# A 91-residue minibinder against a LuxR family regulator

Our target was a LuxR family transcriptional regulator from Actinomycetes: MLSSVPLTQPSPADHRIPVVIHTADPLSGAGVTHHLGPHPAIELVDSAADHPPSDTSRVVAVFVADTLDDTTLMRLRRLMRRDGARTVLVVHRLRESDLLEIIASGVSVVLWRHEVSSARLFEAVTAASRGEGDMPAELLGRLMTQIGSLARTIPGGTAALTGGLTPREVEVVRLVAEGLDTKEIAAALNYSERTIKNNLHALTTRLHLRNRAHAVAHAVREGYI

And here is the minibinder we began with: REAELLAAALAFLVRQLRRFGVSPRKMQRVVEAIMRRADSGDESSFASSSDEDFDEDEQRVKRVLYDAMRRSGSRGYDGFLEALARYLAQQ

Modelled complex:
């Protein structure tokens, strides 16, 4: 009677991605477990805390929900703060108001539940493990719109992030310093004259400068030109 | 709080574009080209002369951004491209 030989144990050279699955409800995770469990490059683990970070890959958390109500969103945030894991979020729907909050929480990848397959989950887990971002194109479009809205409503716009002149603003101000008018600057930079006027107005308003001559003086004083 | 959300959103977007192996400099070049086309109001001609100068990675970034802009109806994105360009300049 021949006995079966057990499959080989994972070796130290096996660099499978450790994955923990969290669900908002018991049924949400069954499909994800079904798709990821058999994958040879994936190691399902019970807890991120039990996996040593020095193994060259961080644990990836796959968080599965139907929707993100406020309670579920709080649970996602606590998970991400506690474990420091890179997170794939699998959801059916996402409220527009939640998009910035999940991004600010540090979610790496967003996947629609209807897009779930073994290939798509593996791609998502791999991207998260590398610190890469991914989301569906329609969410990316919403994110772009929300970025534009935030940039317009924050006092100082994006200058609050950096302070001072952007490289494009420096180019415009340099050409002003060379004596070009807005029509000539627009031609040189391949923009409309209205765009150049708007850029000069926005930058002078943001930096509390009186006019374009003051903008040139500021740029010289601060070392931009 | 809004400044933190803006920075996080921009960082996420760049991480998504980085999946294509694209440097911040290449992303910035693509963003500035899109801005020039948006300013002219002729998005249908965007694929013309500047596409011949873009490598495959830059073309991929362009397609991703353009597709997302179309899906969002993002003609109201006046601040978006400038914000992204400013963020990339710091990288």
């Amino acid at each position: 009677m021949l006995s079966s030989v057990p499959l080989t144990q994972p070796s130290p050279a096996d660099h499978r991605i450790p994955v923990v699955i969290h669900t908002a409800d018991p049924l949400s995770g069954a499909g994800v477990t079904h798709h990821l469990g058999p994958h040879p490059a994936i190691e399902l683990v019970d807890s991120a805390a039990d996996h040593p970070p020095s193994d060259t890959s961080r644990v990836v958390a796959v968080f599965v929900a139907d929707t993100l109500d406020d309670t579920t969103l709080m649970r996602l945030r606590r998970l991400m703060r506690r474990d420091g894991a890179r997170t794939v979020l699998v959801v059916h729907r996402l409220r527009e108001s939640d998009l910035l909050e999940i991004i600010a929480s540090g979610v790496s990848v967003v996947l629609w539940r209807h897009e779930v397959s073994s290939a798509r989950l593996f791609e998502a887990v791999t991207a998260a493990s590398r610190g890469e971002g991914d989301m569906p194109a329609e969410l990316l479009g919403r994110l772009m719109t929300q970025i534009g809205s935030l940039a317009r409503t924050i006092p100082g716009g994006t200058a609050a992030l950096t302070g001072g002149l952007t490289p494009r603003e420096v180019e415009v101000v340099r050409l002003v310093a060379e004596g070009l008018d807005t029509k000539e600057i627009a031609a040189a930079l391949n923009y409309s004259e209205r765009t150049i006027k708007n850029n000069l107005h926005a930058l002078t308003t943001r930096l509390h400068l009186r006019n374009r001559a003051h903008a040139v003086a500021h740029a010289v004083r601060e070392g931009y030109i | 709080r809004e400044a933190e959300l803006l920075a996080a959103a921009l960082a996420f977007l760049v991480r998504q574009l980085r999946r294509f192996g694209v440097s911040p400099r290449k992303m910035q070049r693509v963003v500035e080209a899109i801005m020039r086309r948006a300013d002219s109001g002729d998005e249908s001609s965007f694929a013309s002369s500047s596409d011949e100068d873009f490598d495959e990675d830059e073309q991929r970034v362009k397609r991703v951004l353009y597709d997302a802009m179309r899906r969002s109806g993002s003609r109201g994105y006046d601040g978006f491209l400038e914000a992204l360009a400013r963020y990339l300049a710091q990288q």

Let's look at the site. The binder's helix 1 lay along a hydrophobic stretch of the target that included L100, I103, L140, L143, I147 and L150, and reached the target's acidic E132 and D134. Helices 3 and 4 covered target M144, while a binder loop approached a more polar region around target Y191, S192 and T195.

Every structure and outcome that follows was computed, and none was verified by experiment. Each variant was compared with the parent sequence, meaning the best design up to that point.

## R15K + R19Q + D39L

This variant was predicted to bind about as well as the parent sequence. K15 settled against target E132 and G133. Q19 gave up arginine's salt bridges to target E132 and D134 but hydrogen-bonded to the G133 backbone, and L39 lost aspartate's hydrogen bonds to target S192 and T195. Those polar links were apparently dispensable or compensated, and we kept the parent.

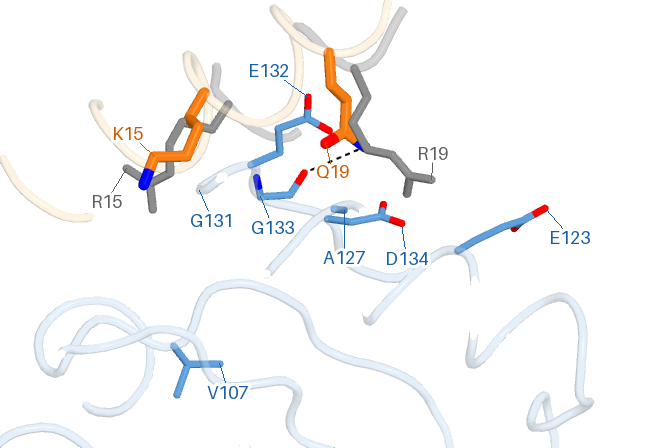
R15K and R19Q near target E132, G133 and D134, with old side chains gray, new ones orange and target residues blue. The close-ups each come from a single predicted structure, whose polar contacts are dashed; only those that persist from model to model count as bonds in the text.

## A9Y + M69V

In the modelled complex, this variant bound far less favorably than the parent. Binder A9 had sat against target L143 and I147. Tyrosine also reached L100, I103 and L150, but binder L5 and A8 lost their hold on target L100 and A104, so the ring may have wedged helix 1 outward. V69, in helix 3, lost only a glancing contact with target M144.

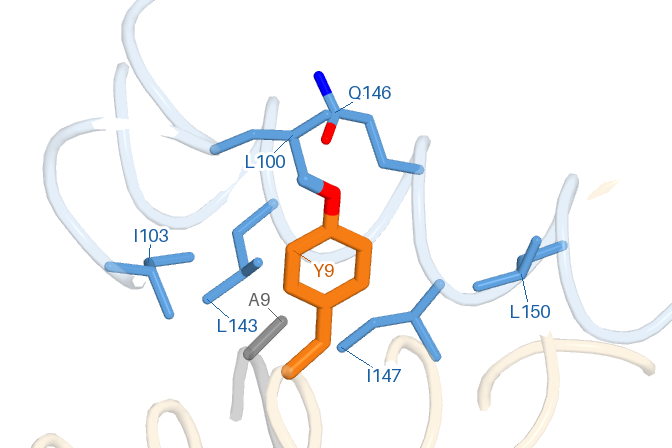
A9Y among target L100, I103, L143, I147 and L150.

## L65A + R86Q

Bearing these substitutions, the binder was expected to bind less strongly. A65 no longer brushed target M144. In helix 4, R86 had rested on target T158 and T166, whereas Q86 made a hydrogen bond to T158. Shorter side chains may have covered the target less well, though either substitution could have been responsible.

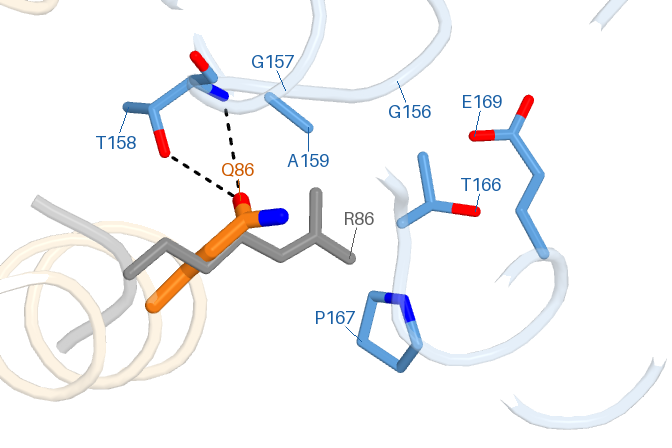
R86Q beside target T158 and T166.

## L10P + L65E + Q90V

After these substitutions, predicted affinity fell sharply, and the model could not place the binder reliably. Binder L10 had touched target I147, L65 had skirted M144, and Q90 had grazed L161 and T162. Proline lacks the backbone NH that a helix needs, making it a natural suspect, but a charge near target M144 could also have hurt.

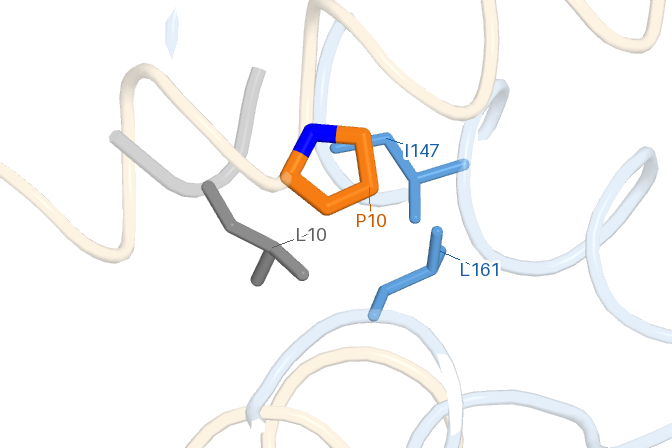
L10P near target I147 and L161.

## E2R + R15H

When this pair was introduced, modelled binding weakened. R2 kept glutamate's contacts with target L150 and I154, and H15 hydrogen-bonded to the target's G131 backbone. However, binder Q16 lost its contacts with target L140 and the M135 backbone, and the binder's own R1 and R77 came close together. Those indirect changes may explain the loss.

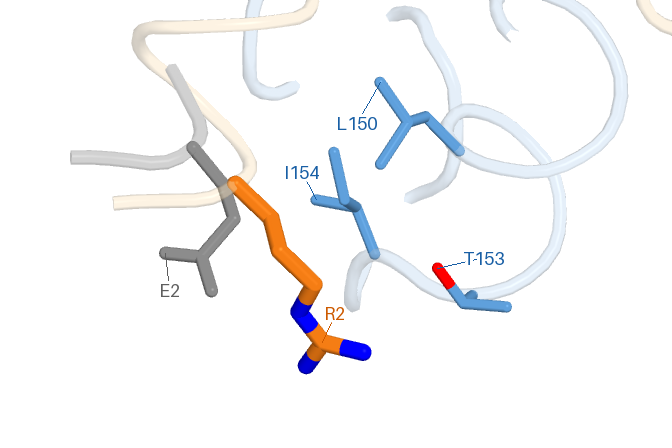
E2R beside target L150, T153 and I154.

## F12W + R19Q + E82F

This variant seemed likely to bind about as avidly as the parent. Binder F12 had nestled among target I103, S108 and G133 through M135. Tryptophan kept part of that pocket, reached L143 and hydrogen-bonded to the V107 backbone. F82 removed a likely repulsion with target E169, while Q19 again shed its salt bridges and binder Q16 lost hydrogen bonds. Gains and losses may have cancelled, and the parent stayed.

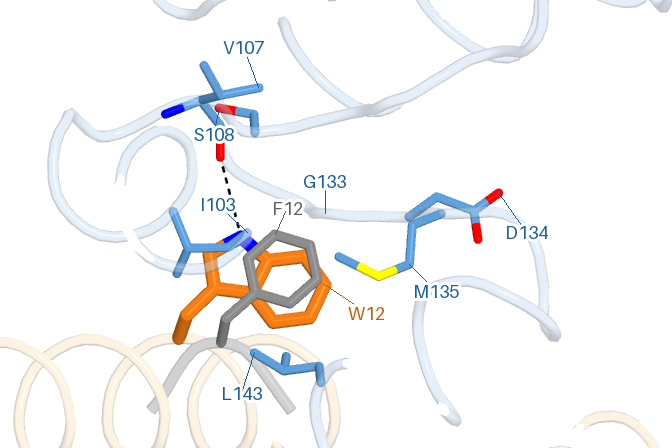
F12W among target I103, V107, M135 and L143.

## L10H + M35Q

The computed binding of this variant was much less favorable, and the binder shifted on the target. H10 left target I147 for A160 and L161, hydrogen-bonding to the backbone nearby. In the loop, Q35 lost methionine's contact with target R168. Polar bonds were plausibly a poor exchange for leucine's hydrophobic fit, which would also suit the L10P result, although neither was tested alone.

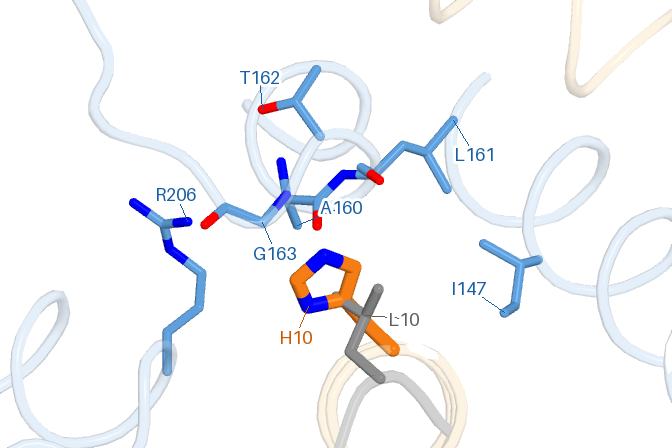
L10H near target I147, A160, L161 and G163.

## L6K + A9L

With these substitutions, the binder was predicted to bind far less strongly, and no dependable arrangement emerged. Binder L6 had lain against target I147, L150 and I154, a nonpolar setting where lysine's charge would be costly to bury. Leucine at position 9 also added bulk where alanine had fitted against target L143 and I147.

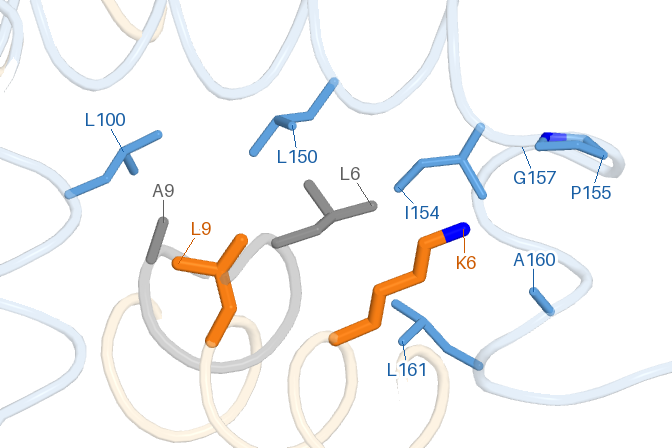
L6K and A9L, laid onto the parent's pose, near target L100, L150 and I154.

## A9F + F80Y

This pair brought a large loss in predicted affinity. F9 extended to target L140 and M144, but binder L6, A8 and L10 lost contacts with target L150, A104 and I147, respectively. In helix 4, Y80 kept phenylalanine's contact with target M144 and lost I147. Notice that each enlargement of A9 accompanied a large loss. I infer that space there was tight, though a second substitution was always present.

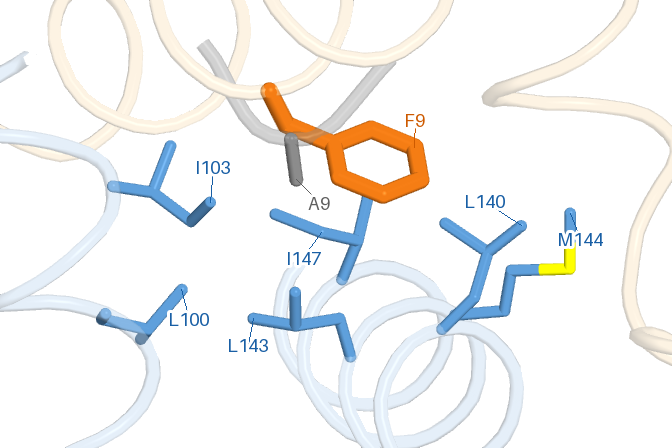
A9F among target L140, L143, M144 and I147.

## R15Y + R71I

Introducing these substitutions greatly weakened modelled binding and left the binder's placement uncertain. R15 had only skimmed the target's G131–G133 loop, and R71, in helix 3, had touched target A137. Lysine had been tolerated at position 15, unlike the variants carrying histidine or tyrosine, so a flexible cation may suit that acidic edge. Still, such modest contacts do not explain so large a drop.

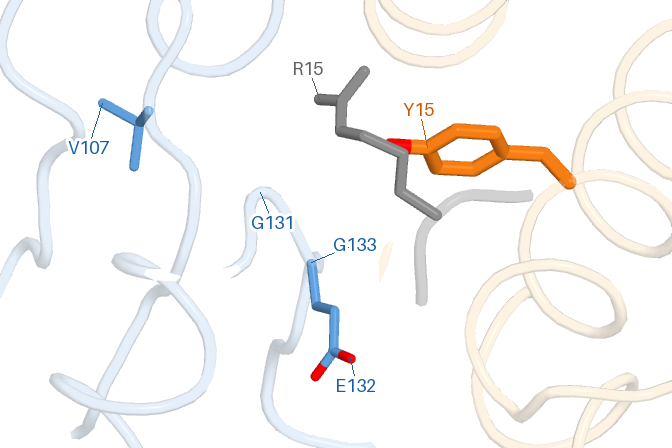
R15Y, laid onto the parent's pose, beside target G131, E132 and G133.

## M35P + G79H + F80L

This variant was predicted to bind more avidly than the parent. In helix 4, glycine had scarcely reached target G148, A151 and R152, and H79 now rested against them, plausibly filling unused space. L80 kept the contacts with target M144 and I147. The binder shifted, with position 35 moving from target R168 to N198 and binder R29 meeting target Y191. We cannot divide the credit, and all three substitutions entered the new parent sequence.

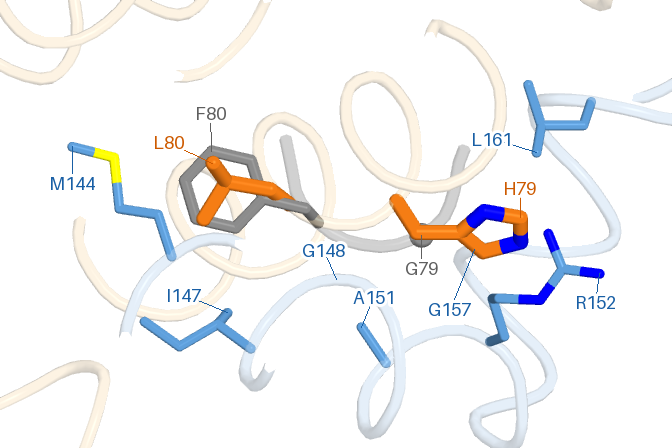
G79H and F80L near target M144, I147, G148, A151 and R152, with the old binder laid onto the new pose.

## L13R + E32D

In the model, this variant bound far less favorably than the new parent and had no trustworthy docking position. Binder L13 had contacted target M144, so arginine put a charge into a hydrophobic region. In helix 2, E32 had formed a salt bridge with target R168, which the shorter aspartate might struggle to reach. Either could have contributed.

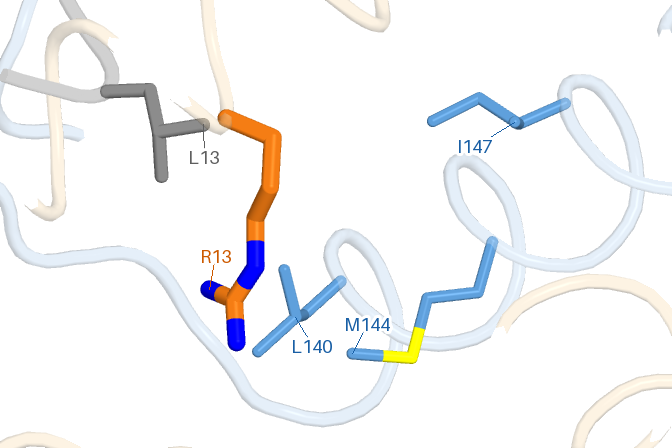
L13R near target L140, M144 and I147.

## S48E + L80F

Carrying these substitutions, the binder was expected to bind more strongly. Its loop residue S48 had just brushed target R194, whereas E48 hydrogen-bonded through its backbone to target N198. The restored F80 touched target M144 and I147, as leucine had, and neighboring H79 gained hydrogen bonds to target T158. The larger ring may have seated helix 4 better, though the loop could matter as much. Both substitutions were carried forward.

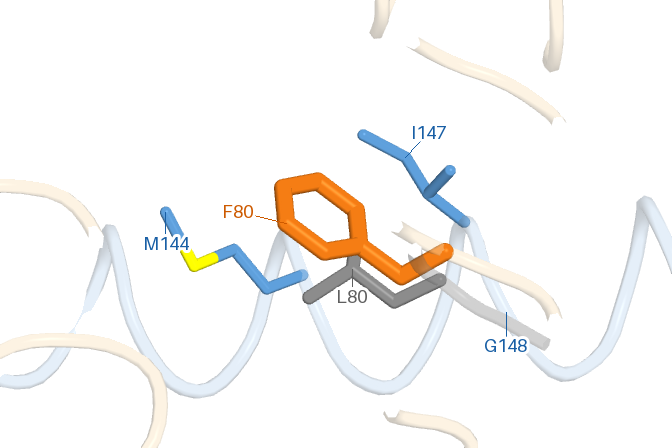
L80F beside target M144, I147 and G148.

## F12Y + D53S + A83G

After these substitutions, predicted affinity fell below that of the updated parent. Y12 stayed in its pocket and hydrogen-bonded to the backbone of target S108 and D134. But S53 lost aspartate's contacts with target Y191, S192 and T195, and as the binder shifted, its R29 also released N190 and Y191. Losing that polar anchor is a plausible cause. G83 also gave up light contacts with target I147 and A151, and glycine may have loosened helix 4.

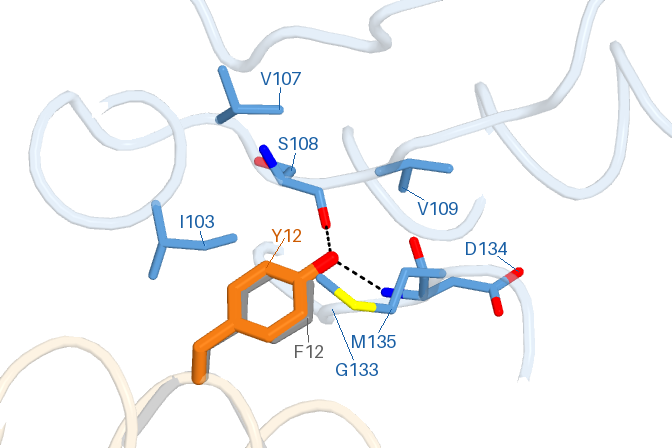
F12Y among target I103, S108, D134 and M135, with the old binder laid onto the new pose.

## Q16R + S74E

When this pair was introduced, computed binding was essentially unchanged. R16 kept glutamine's contacts with target G133, D134 and L140, trading a hydrogen bond to the M135 backbone for a salt bridge with D134. Position 74, in a binder loop, stayed clear of the target either way. The trade appeared even, and we retained the parent.

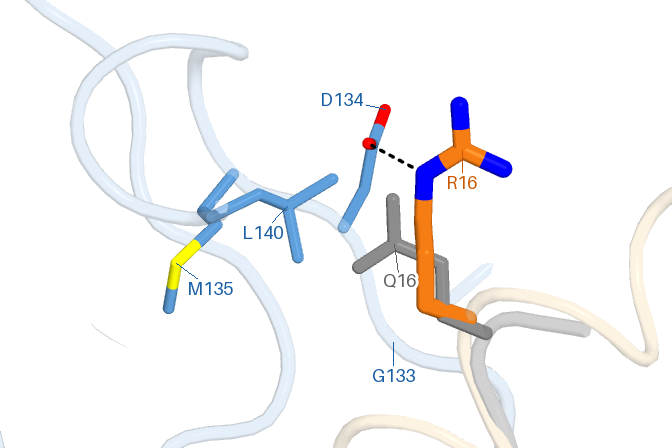
Q16R beside target G133, D134, M135 and L140.

## What this target wants from a binder

The best design differed from the start by M35P + S48E + G79H. It had a confidently modelled interface and was predicted to bind better than the starting design.

Here is its sequence: REAELLAAALAFLVRQLRRFGVSPRKMQRVVEAIPRRADSGDESSFAESSDEDFDEDEQRVKRVLYDAMRRSGSRGYDHFLEALARYLAQQ

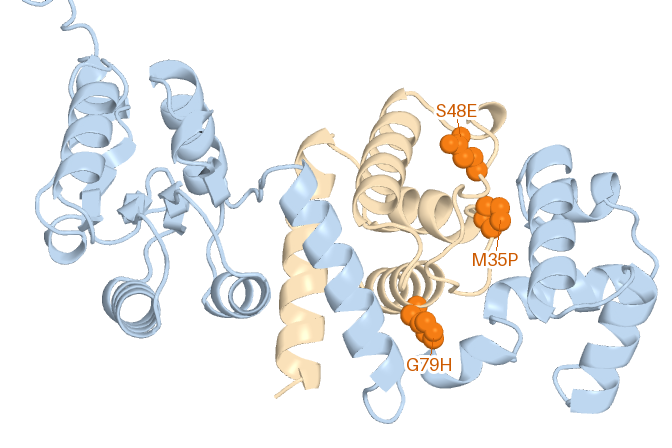
The final complex, with the target pale blue, the binder pale orange and side chains that differ from the start as orange spheres.

Since substitutions always came in groups, the lessons for single positions remain inferences. The predictions favored a close hydrophobic fit along the binder's helix 1: leucines at 6, 10 and 13, a small alanine at 9, and an aromatic at 12, where tryptophan also seemed tolerable. In helix 4, they favored F80 over target M144 and I147, with H79 reaching target G148, R152 and T158.

Toward the polar region, the favored design set binder E32 against target R168, P35 and the E48 backbone against N198, and R29 and D53 around target Y191 and S192, with D53 also bonding to T195. Salt bridges from binder positions 16 and 19 looked optional.

Finally, the predictions argued against bulk at binder position 9, charge at 6 or 13, proline or histidine at 10, and probably rings at 15. Added contacts tended to accompany better predicted binding only when the existing hydrophobic fit survived.